The target is a bacterial SprT-like domain-containing protein. Its binding site is a short helix with flanking loops, positively charged at one end and largely nonpolar at the other.

Target sequence: MSNLKYQQRETWLEASMTLCIMHICDKAGIDPSEFDKVKIRIACSWLGGQRTKRAIAQCVKASCANDGHIGINISPAREIPIDVVSDVMHELIHALMFIRGDECGHRGSFARIAKLCGFLAPMTSTPMSDALRPELQAIADQLGDYPHGAVDINARKKQTTRMVKVECIPCNNIARQSRTAYETHGLTCGSCDQPMFENA

Starting minibinder sequence: MSKKLFKRILDYYYSGDPSEYEEFQKELEYIVKHSKNPKDFAKLAGVDFENMTEEQKDIFFDIAWWVLLEYYTDEELEALYAAFQ

Modelled complex:
């Protein structure tokens, strides 16, 4: 039986924001009502597609045309609850800076609050300190399993065929064959009578 | 030592390998404790701002800020940062 406390990632993420705001405010001595000044939306969506390994989370004012909403996006590739909580907390510090009108990037007030929360340098990625890790794990445990959803690759139609380029080292002759054929049979160069290999 | 420290900071930044984080953090804290001000810190850390790329400056401040904020005001740190833009 898998009884998720939250059935959708978005609901889990919204609950995580509440807990993370409490943590930030407790550690930094901030009145939680500051976070109520602007509506913050959180979503799990691809920022640069799954092909880029660099995009993990973002806090955006790009929707300023939406009259004061702040958007937080978490990459669908992030699946481990404590890591998602960490990402949410990092982006909420940015959200607070946006609410305050403080254009500090990862310096100034951002860095001070992140350090008070227990994050380490570099401030652009804010790794957890040894002291912070169990605190975020407790938040993650309170939330329960992170629902699988946005990374359900089974819902995508697969491309079925890819060809492997193989070469004959002595004469540089080239051929292409399926991955399966290469792994089970291979090809022999007609000129050199030697096996052909995938170039590493 | 100073040139080795900055190289280790770059290596940590690009690799993300935390194995050396505690060690170079201790080195940065040692330098800060022997520094008169943020400019003196940069000199003692062996940072040559005139010969650094913009990316290298950003990496240095991204990591060093965490240590420095315990010892200097935001005004002092922004003034240092602005002096090298």

Target R107, R112 and K115 supply the charge, while L120, A121, P122 and M123 form the nonpolar stretch. The helical, 85-residue binder meets both regions, mainly through helix 4. All structures and effects on binding described here are computed rather than measured.

## Candidate 1: positions 21 and 70

The binder mutations are Y to N at position 21 and E to I at position 70. Y21, in helix 2, rests on target L120 and A121, while E70, in helix 4, forms a salt bridge with target K115. In this variant, predicted recognition of the target is far poorer. No reliable complex emerges, and losing either the ring or the charge could be responsible.

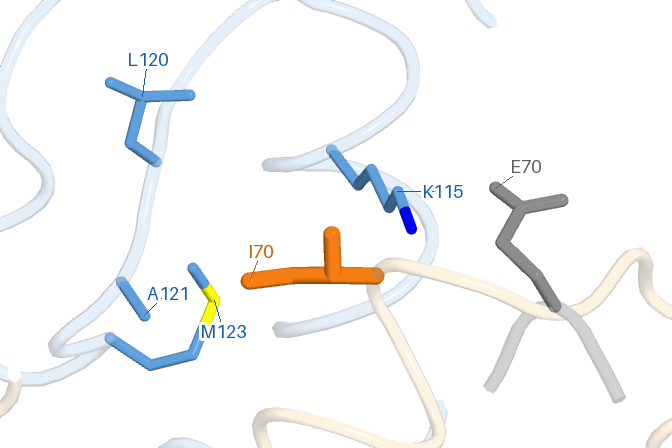
E to I at position 70 is overlaid on the earlier pose, with the old side chain gray, the new one orange, and target K115, L120, A121 and M123 blue. Only one of the repeated predictions is pictured each time, with dashes for its possible hydrogen bonds; the text counts only contacts that most of the models share.

## Candidate 2: positions 69 and 78

L to A at position 69 shortens a helix 4 side chain lying against target A111 and R112. E to L at position 78 removes the helix 5 partner of target R107. Following these mutations, the binder is expected to bind far less tightly than the start. Its placement is uncertain, perhaps because packing and charge pairing suffer together.

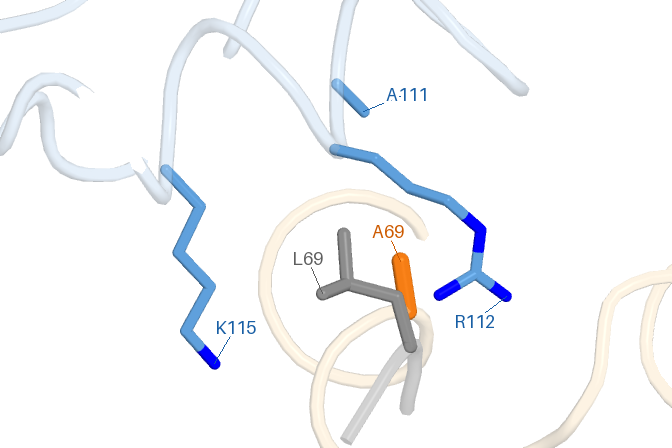
L to A at position 69 is overlaid on the earlier pose beside target A111, R112 and K115.

## Candidate 3: positions 62 and 78

This candidate combines D to F at position 62 with E to S at position 78. D62, in helix 4, hydrogen bonds to target M123 and T124, and E78 pairs with target R107. It seems from the prediction that the variant binds far less strongly than the start. No clear pose results. Phenylalanine cannot reproduce aspartate's side-chain hydrogen bonds, though the missing glutamate may also matter.

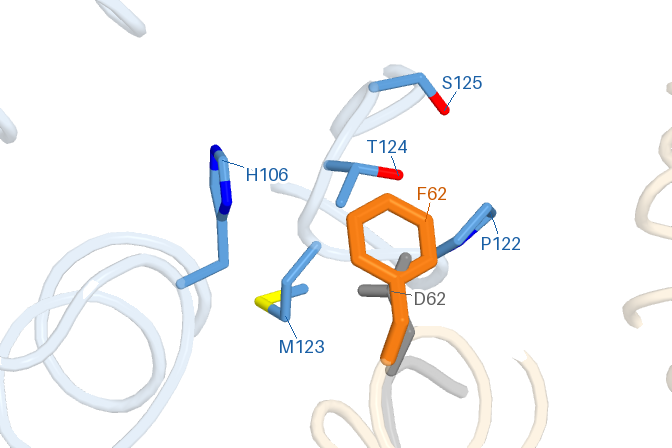
D to F at position 62 is overlaid on the earlier pose near target P122, M123 and T124.

## Candidate 4: position 69

L to T at position 69 alters only the residue covering target A111 and R112. In this variant, computed recognition is poorer. The new contacts are uncertain, but a smaller, more polar side chain probably covers this patch less well.

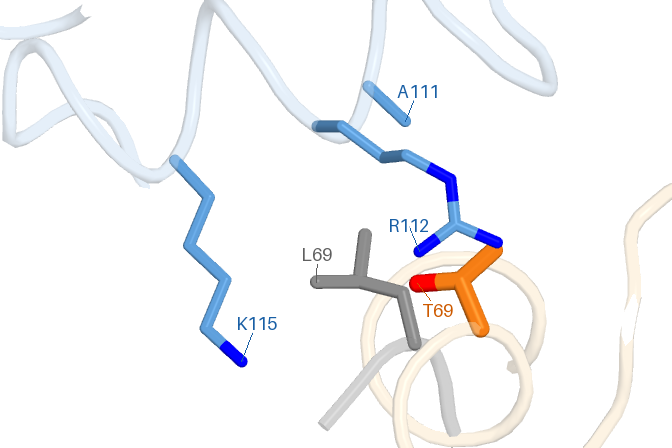
L to T at position 69 appears with target A111, R112 and K115.

## Candidate 5: positions 65 and 66

Helix 4 receives W to E at position 65 and W to V at position 66. W65 leans on target R107, while W66 contacts target K115, L120, A121 and M123 and hydrogen bonds to the F119 backbone. With both mutations, the binder is predicted to bind less tightly. It has no dependable pose, plausibly because so much aromatic surface is gone.

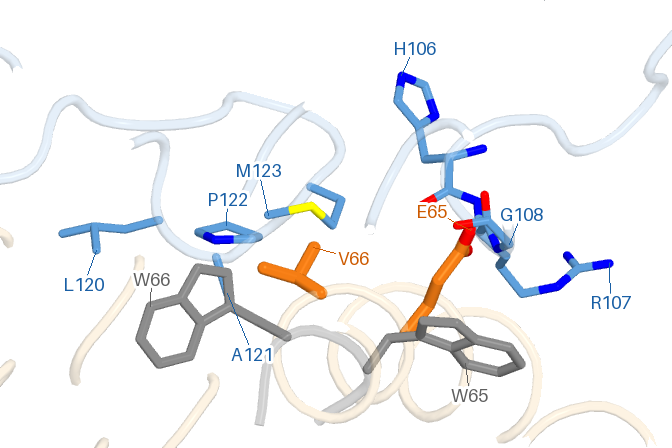
W to E at position 65 and W to V at position 66 are overlaid on the earlier pose near target R107, L120 and M123.

## Candidate 6: position 69

L to E at position 69 puts an acid where leucine touches target A111 and R112. The modelled variant seems to bind far less strongly than the start, and its position is unresolved. Despite the nearby arginine, this spot apparently needs nonpolar contact more than an opposite charge.

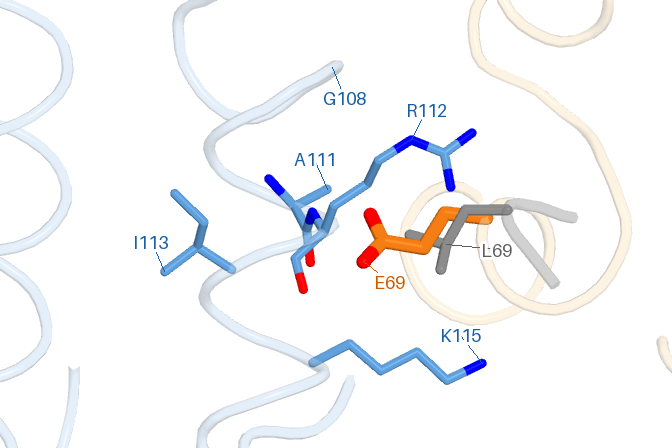
L to E at position 69 is overlaid on the earlier pose beside target A111, R112 and K115.

## Candidate 7: positions 65 and 74

The mutations are W to F at position 65 and D to Y at position 74. W65 touches target R107, and D74, in helix 5, forms a salt bridge with target R112. Predicted recognition is far poorer. Without a trustworthy structure or single mutations, the smaller ring and the lost charge both remain possible causes.

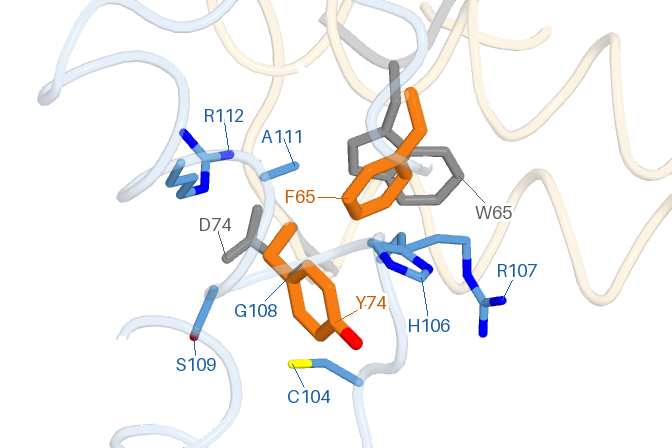
W to F at position 65 and D to Y at position 74 are overlaid on the earlier pose near target R107, G108 and R112.

## Candidate 8: position 78

E to Q at position 78 neutralizes the partner of target R107 while preserving its size. Following this mutation, the binder is expected to bind less tightly. The pose is uncertain, but so conservative a replacement suggests that the charge itself contributes.

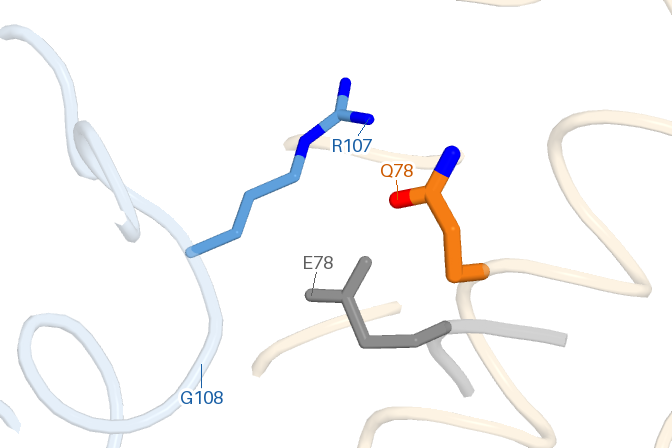
E to Q at position 78 appears with target R107 and G108.

## Candidate 9: positions 13 and 78

Y to H at position 13 accompanies E to N at position 78. Y13, in helix 1, lies against target P122, and E78 pairs with target R107. The computed variant seems to bind less strongly than the start. Its contacts cannot be assigned, and the lost charge could explain the decline whatever histidine does.

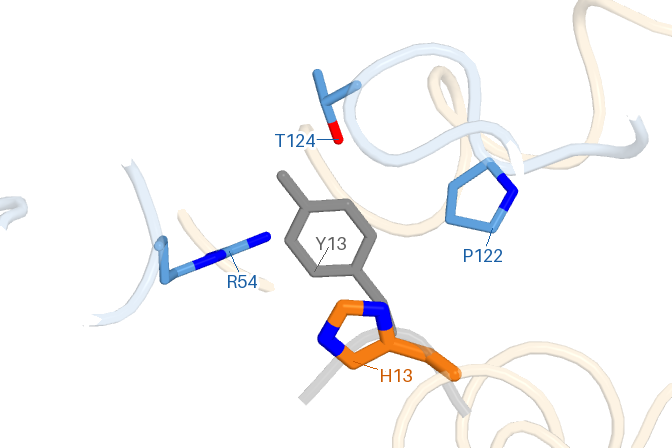
Y to H at position 13 appears with target R54, P122 and T124.

## Candidate 10: position 13

Y to Q at position 13 replaces the ring on target P122 with a flexible amide. In this variant, predicted recognition is far poorer, so the start remains the best design so far. No convincing pose is found. Aromatic rings stack well on proline, and glutamine probably cannot supply that contact.

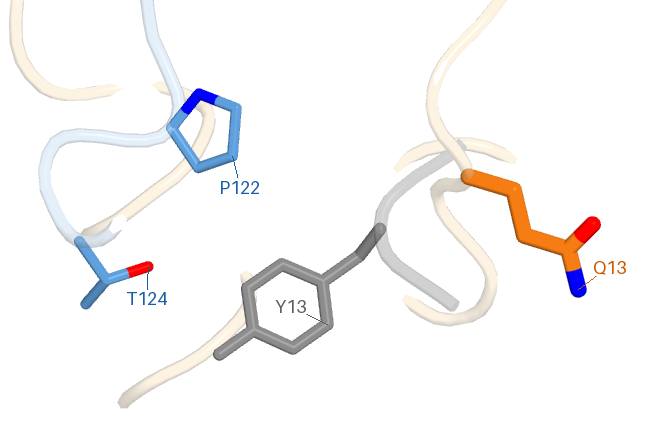
Y to Q at position 13 is overlaid on the earlier pose beside target P122 and T124.

## Candidate 11: position 69

L to M at position 69 exchanges the leucine on target A111 and R112 for an unbranched, nonpolar residue. Following this mutation, the binder is predicted to bind far more tightly, and M69 is carried forward. Methionine keeps those contacts and the backbone hydrogen bond to R112, and also reaches target K115. This broader coverage likely outweighs two losses: binder W66's hydrogen bond to target F119 and binder E70's packing against K115.

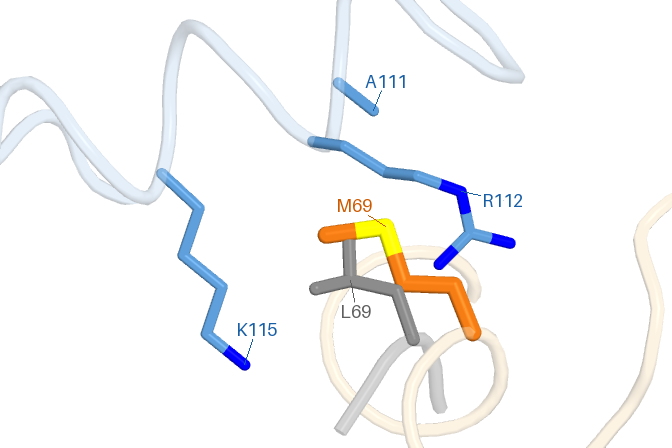
L to M at position 69 appears with target A111, R112 and K115.

## Candidate 12: positions 63 and 66

Helix 4 receives I to V at position 63 and W to Y at position 66. I63 touches target A121 and P122, while W66 now spans the target's helix and loop, from A111 to M123. The variant seems, by prediction, to bind about as strongly as the best design so far, and is not retained. V63 touches only P122, and Y66 covers less surface but restores the hydrogen bond to target F119. Gains and losses may cancel.

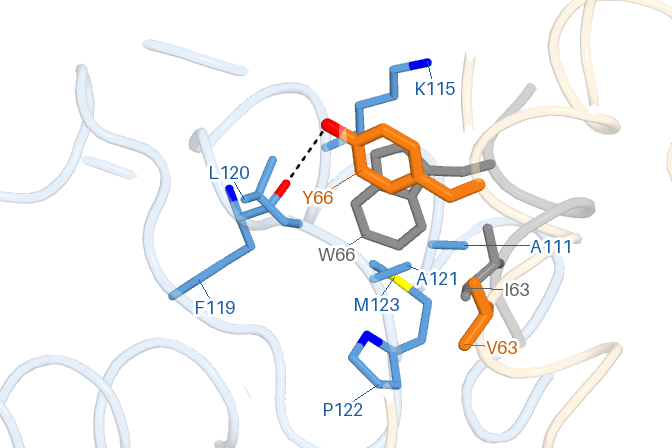
I to V at position 63 and W to Y at position 66 appear with target K115, F119, A121 and P122.

## Candidate 13: positions 21 and 66

Here Y to F at position 21 joins W to Y at position 66. Both old rings contact target L120 and A121. Predicted recognition is better, and both mutations are kept. F21 preserves its predecessor's contacts, while Y66 sits against target K115, L120, A121 and M123. Binder D62 loses its backbone-to-backbone hydrogen bond with M123. Removing a hydroxyl at position 21 may suit the nonpolar loop, but neither mutation is tested alone.

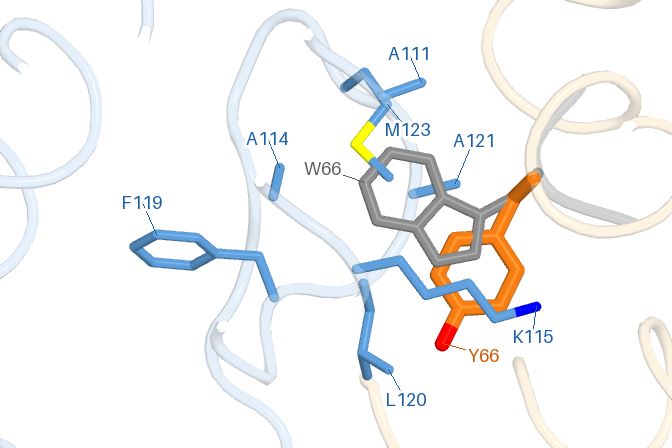
W to Y at position 66 appears with target K115, L120, A121 and M123.

## Candidate 14: positions 21 and 63

F to M at position 21 and I to L at position 63 change residues that together cover target L120, A121 and P122. Following these mutations, the binder is expected to bind far less tightly. L63 keeps isoleucine's contacts, but M21 only grazes A121. Binder Y12 also stops packing against A121, as does D62 against target T124. The ring at position 21 may support this whole region, although leucine could share the blame.

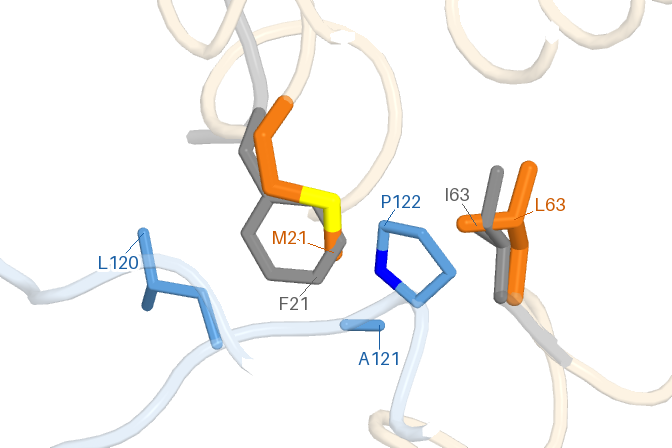
F to M at position 21 and I to L at position 63 appear with target L120, A121 and P122.

## Candidate 15: positions 72 and 74

The mutations are Y to N at position 72 and D to L at position 74. Y72, in a binder loop, brushes target R112, with which D74 forms a salt bridge. The modelled variant seems to bind far less strongly than the best design so far and cannot be placed reliably. As in candidate 7, losing the aspartate is a plausible but unisolated cause.

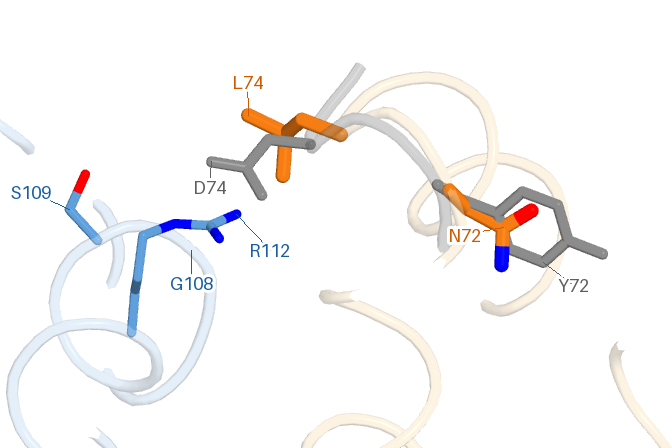
Y to N at position 72 and D to L at position 74 appear with target G108, S109 and R112.

## Candidate 16: positions 32 and 69

V to A at position 32 accompanies M to I at position 69. V32, in helix 2, has no persistent target contact, whereas M69 covers target A111, R112 and K115. Predicted recognition is intact but about the same, so neither mutation is kept. I69 retains methionine's contacts, and binder D62 and Y81 gain hydrogen bonds to the target. Nonpolar coverage extending to K115 therefore seems more important than methionine itself.

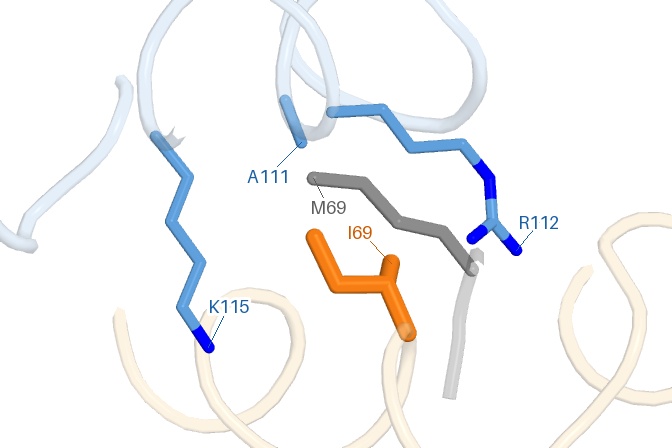
M to I at position 69 appears with target A111, R112 and K115.

## Candidate 17: positions 63 and 72

This candidate combines I to V at position 63 with Y to F at position 72. I63 rests on target A121 and P122, and Y72 skims target R112. Following these mutations, the binder is predicted to bind more tightly, and both are carried forward. V63 touches only P122, and F72 remains peripheral. Binder D62 regains its backbone bond with target M123, and binder Y81 hydrogen bonds to target R107. Both bonds also appear in candidate 16 without a gain, so the contacts do not fully explain this result.

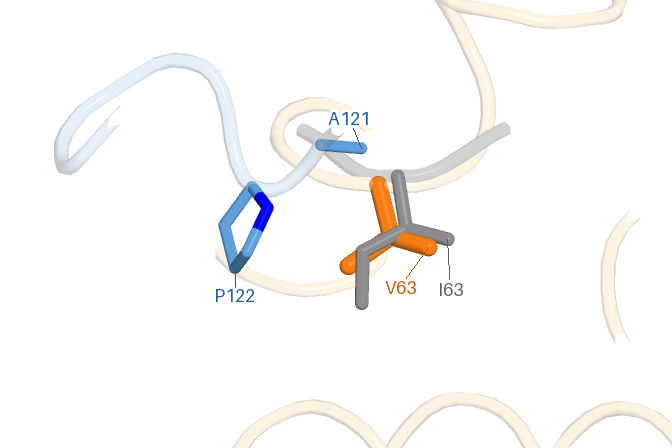
I to V at position 63 appears with target A121 and P122.

## Candidate 18: positions 6 and 19

F to L at position 6, in helix 1, and S to E at position 19, in helix 2, replace residues without lasting target contacts. The computed variant seems to bind less strongly than the best design so far. Neither new residue engages the target, yet binder P18 leaves target P127 and the hydrogen bonds just gained disappear. An indirect shift in the binder's helices may be responsible.

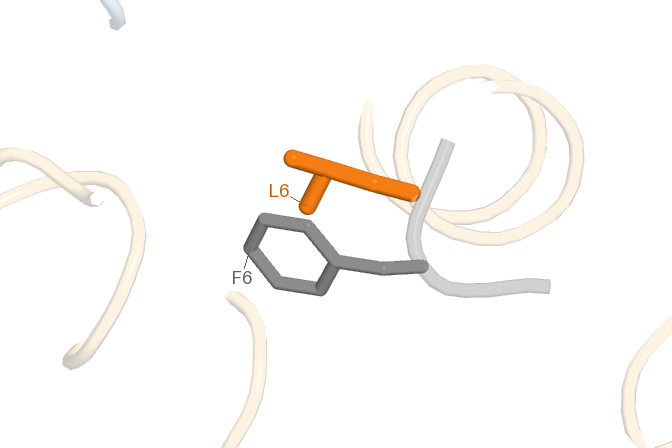
F to L at position 6 is shown with the old binder overlaid on the new pose and no target residue close enough to draw.

## What the target favors

The best design overall is candidate 17, which differs from the start by carrying F21, V63, Y66, M69 and F72. It is predicted to bind far more strongly, with a confidently modelled interface.

Final sequence: MSKKLFKRILDYYYSGDPSEFEEFQKELEYIVKHSKNPKDFAKLAGVDFENMTEEQKDIFFDVAWYVLMEYFTDEELEALYAAFQ

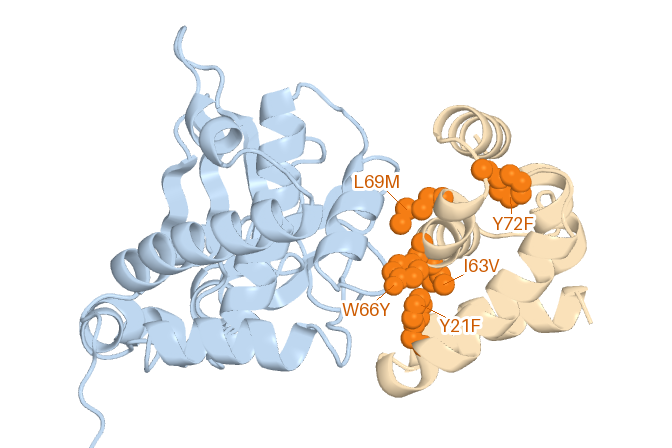
The final complex shows the target in pale blue and the binder in pale orange, with side chains that differ from the start as orange spheres.

Along the target's nonpolar loop, the predictions favor aromatic binder residues at positions 13, 21 and 66, with a compact nonpolar residue at 63. Binder Y12 and D62 add hydrogen bonds to the loop's backbone. Against the target helix, position 69 does best with a nonpolar side chain covering A111, R112 and K115. Methionine gives the clearest gain, and isoleucine appears comparable.

Around this core, the predictions favor acids at binder positions 70, 74 and 78, paired with target K115, R112 and R107 respectively, although only position 78 is tested alone. Binder W65 and Y81 also lie against R107. The predictions disfavor neutralizing these acids, replacing the interface rings with nonaromatic residues, and putting a small or polar residue at position 69. Even mutations away from the interface can weaken predicted binding.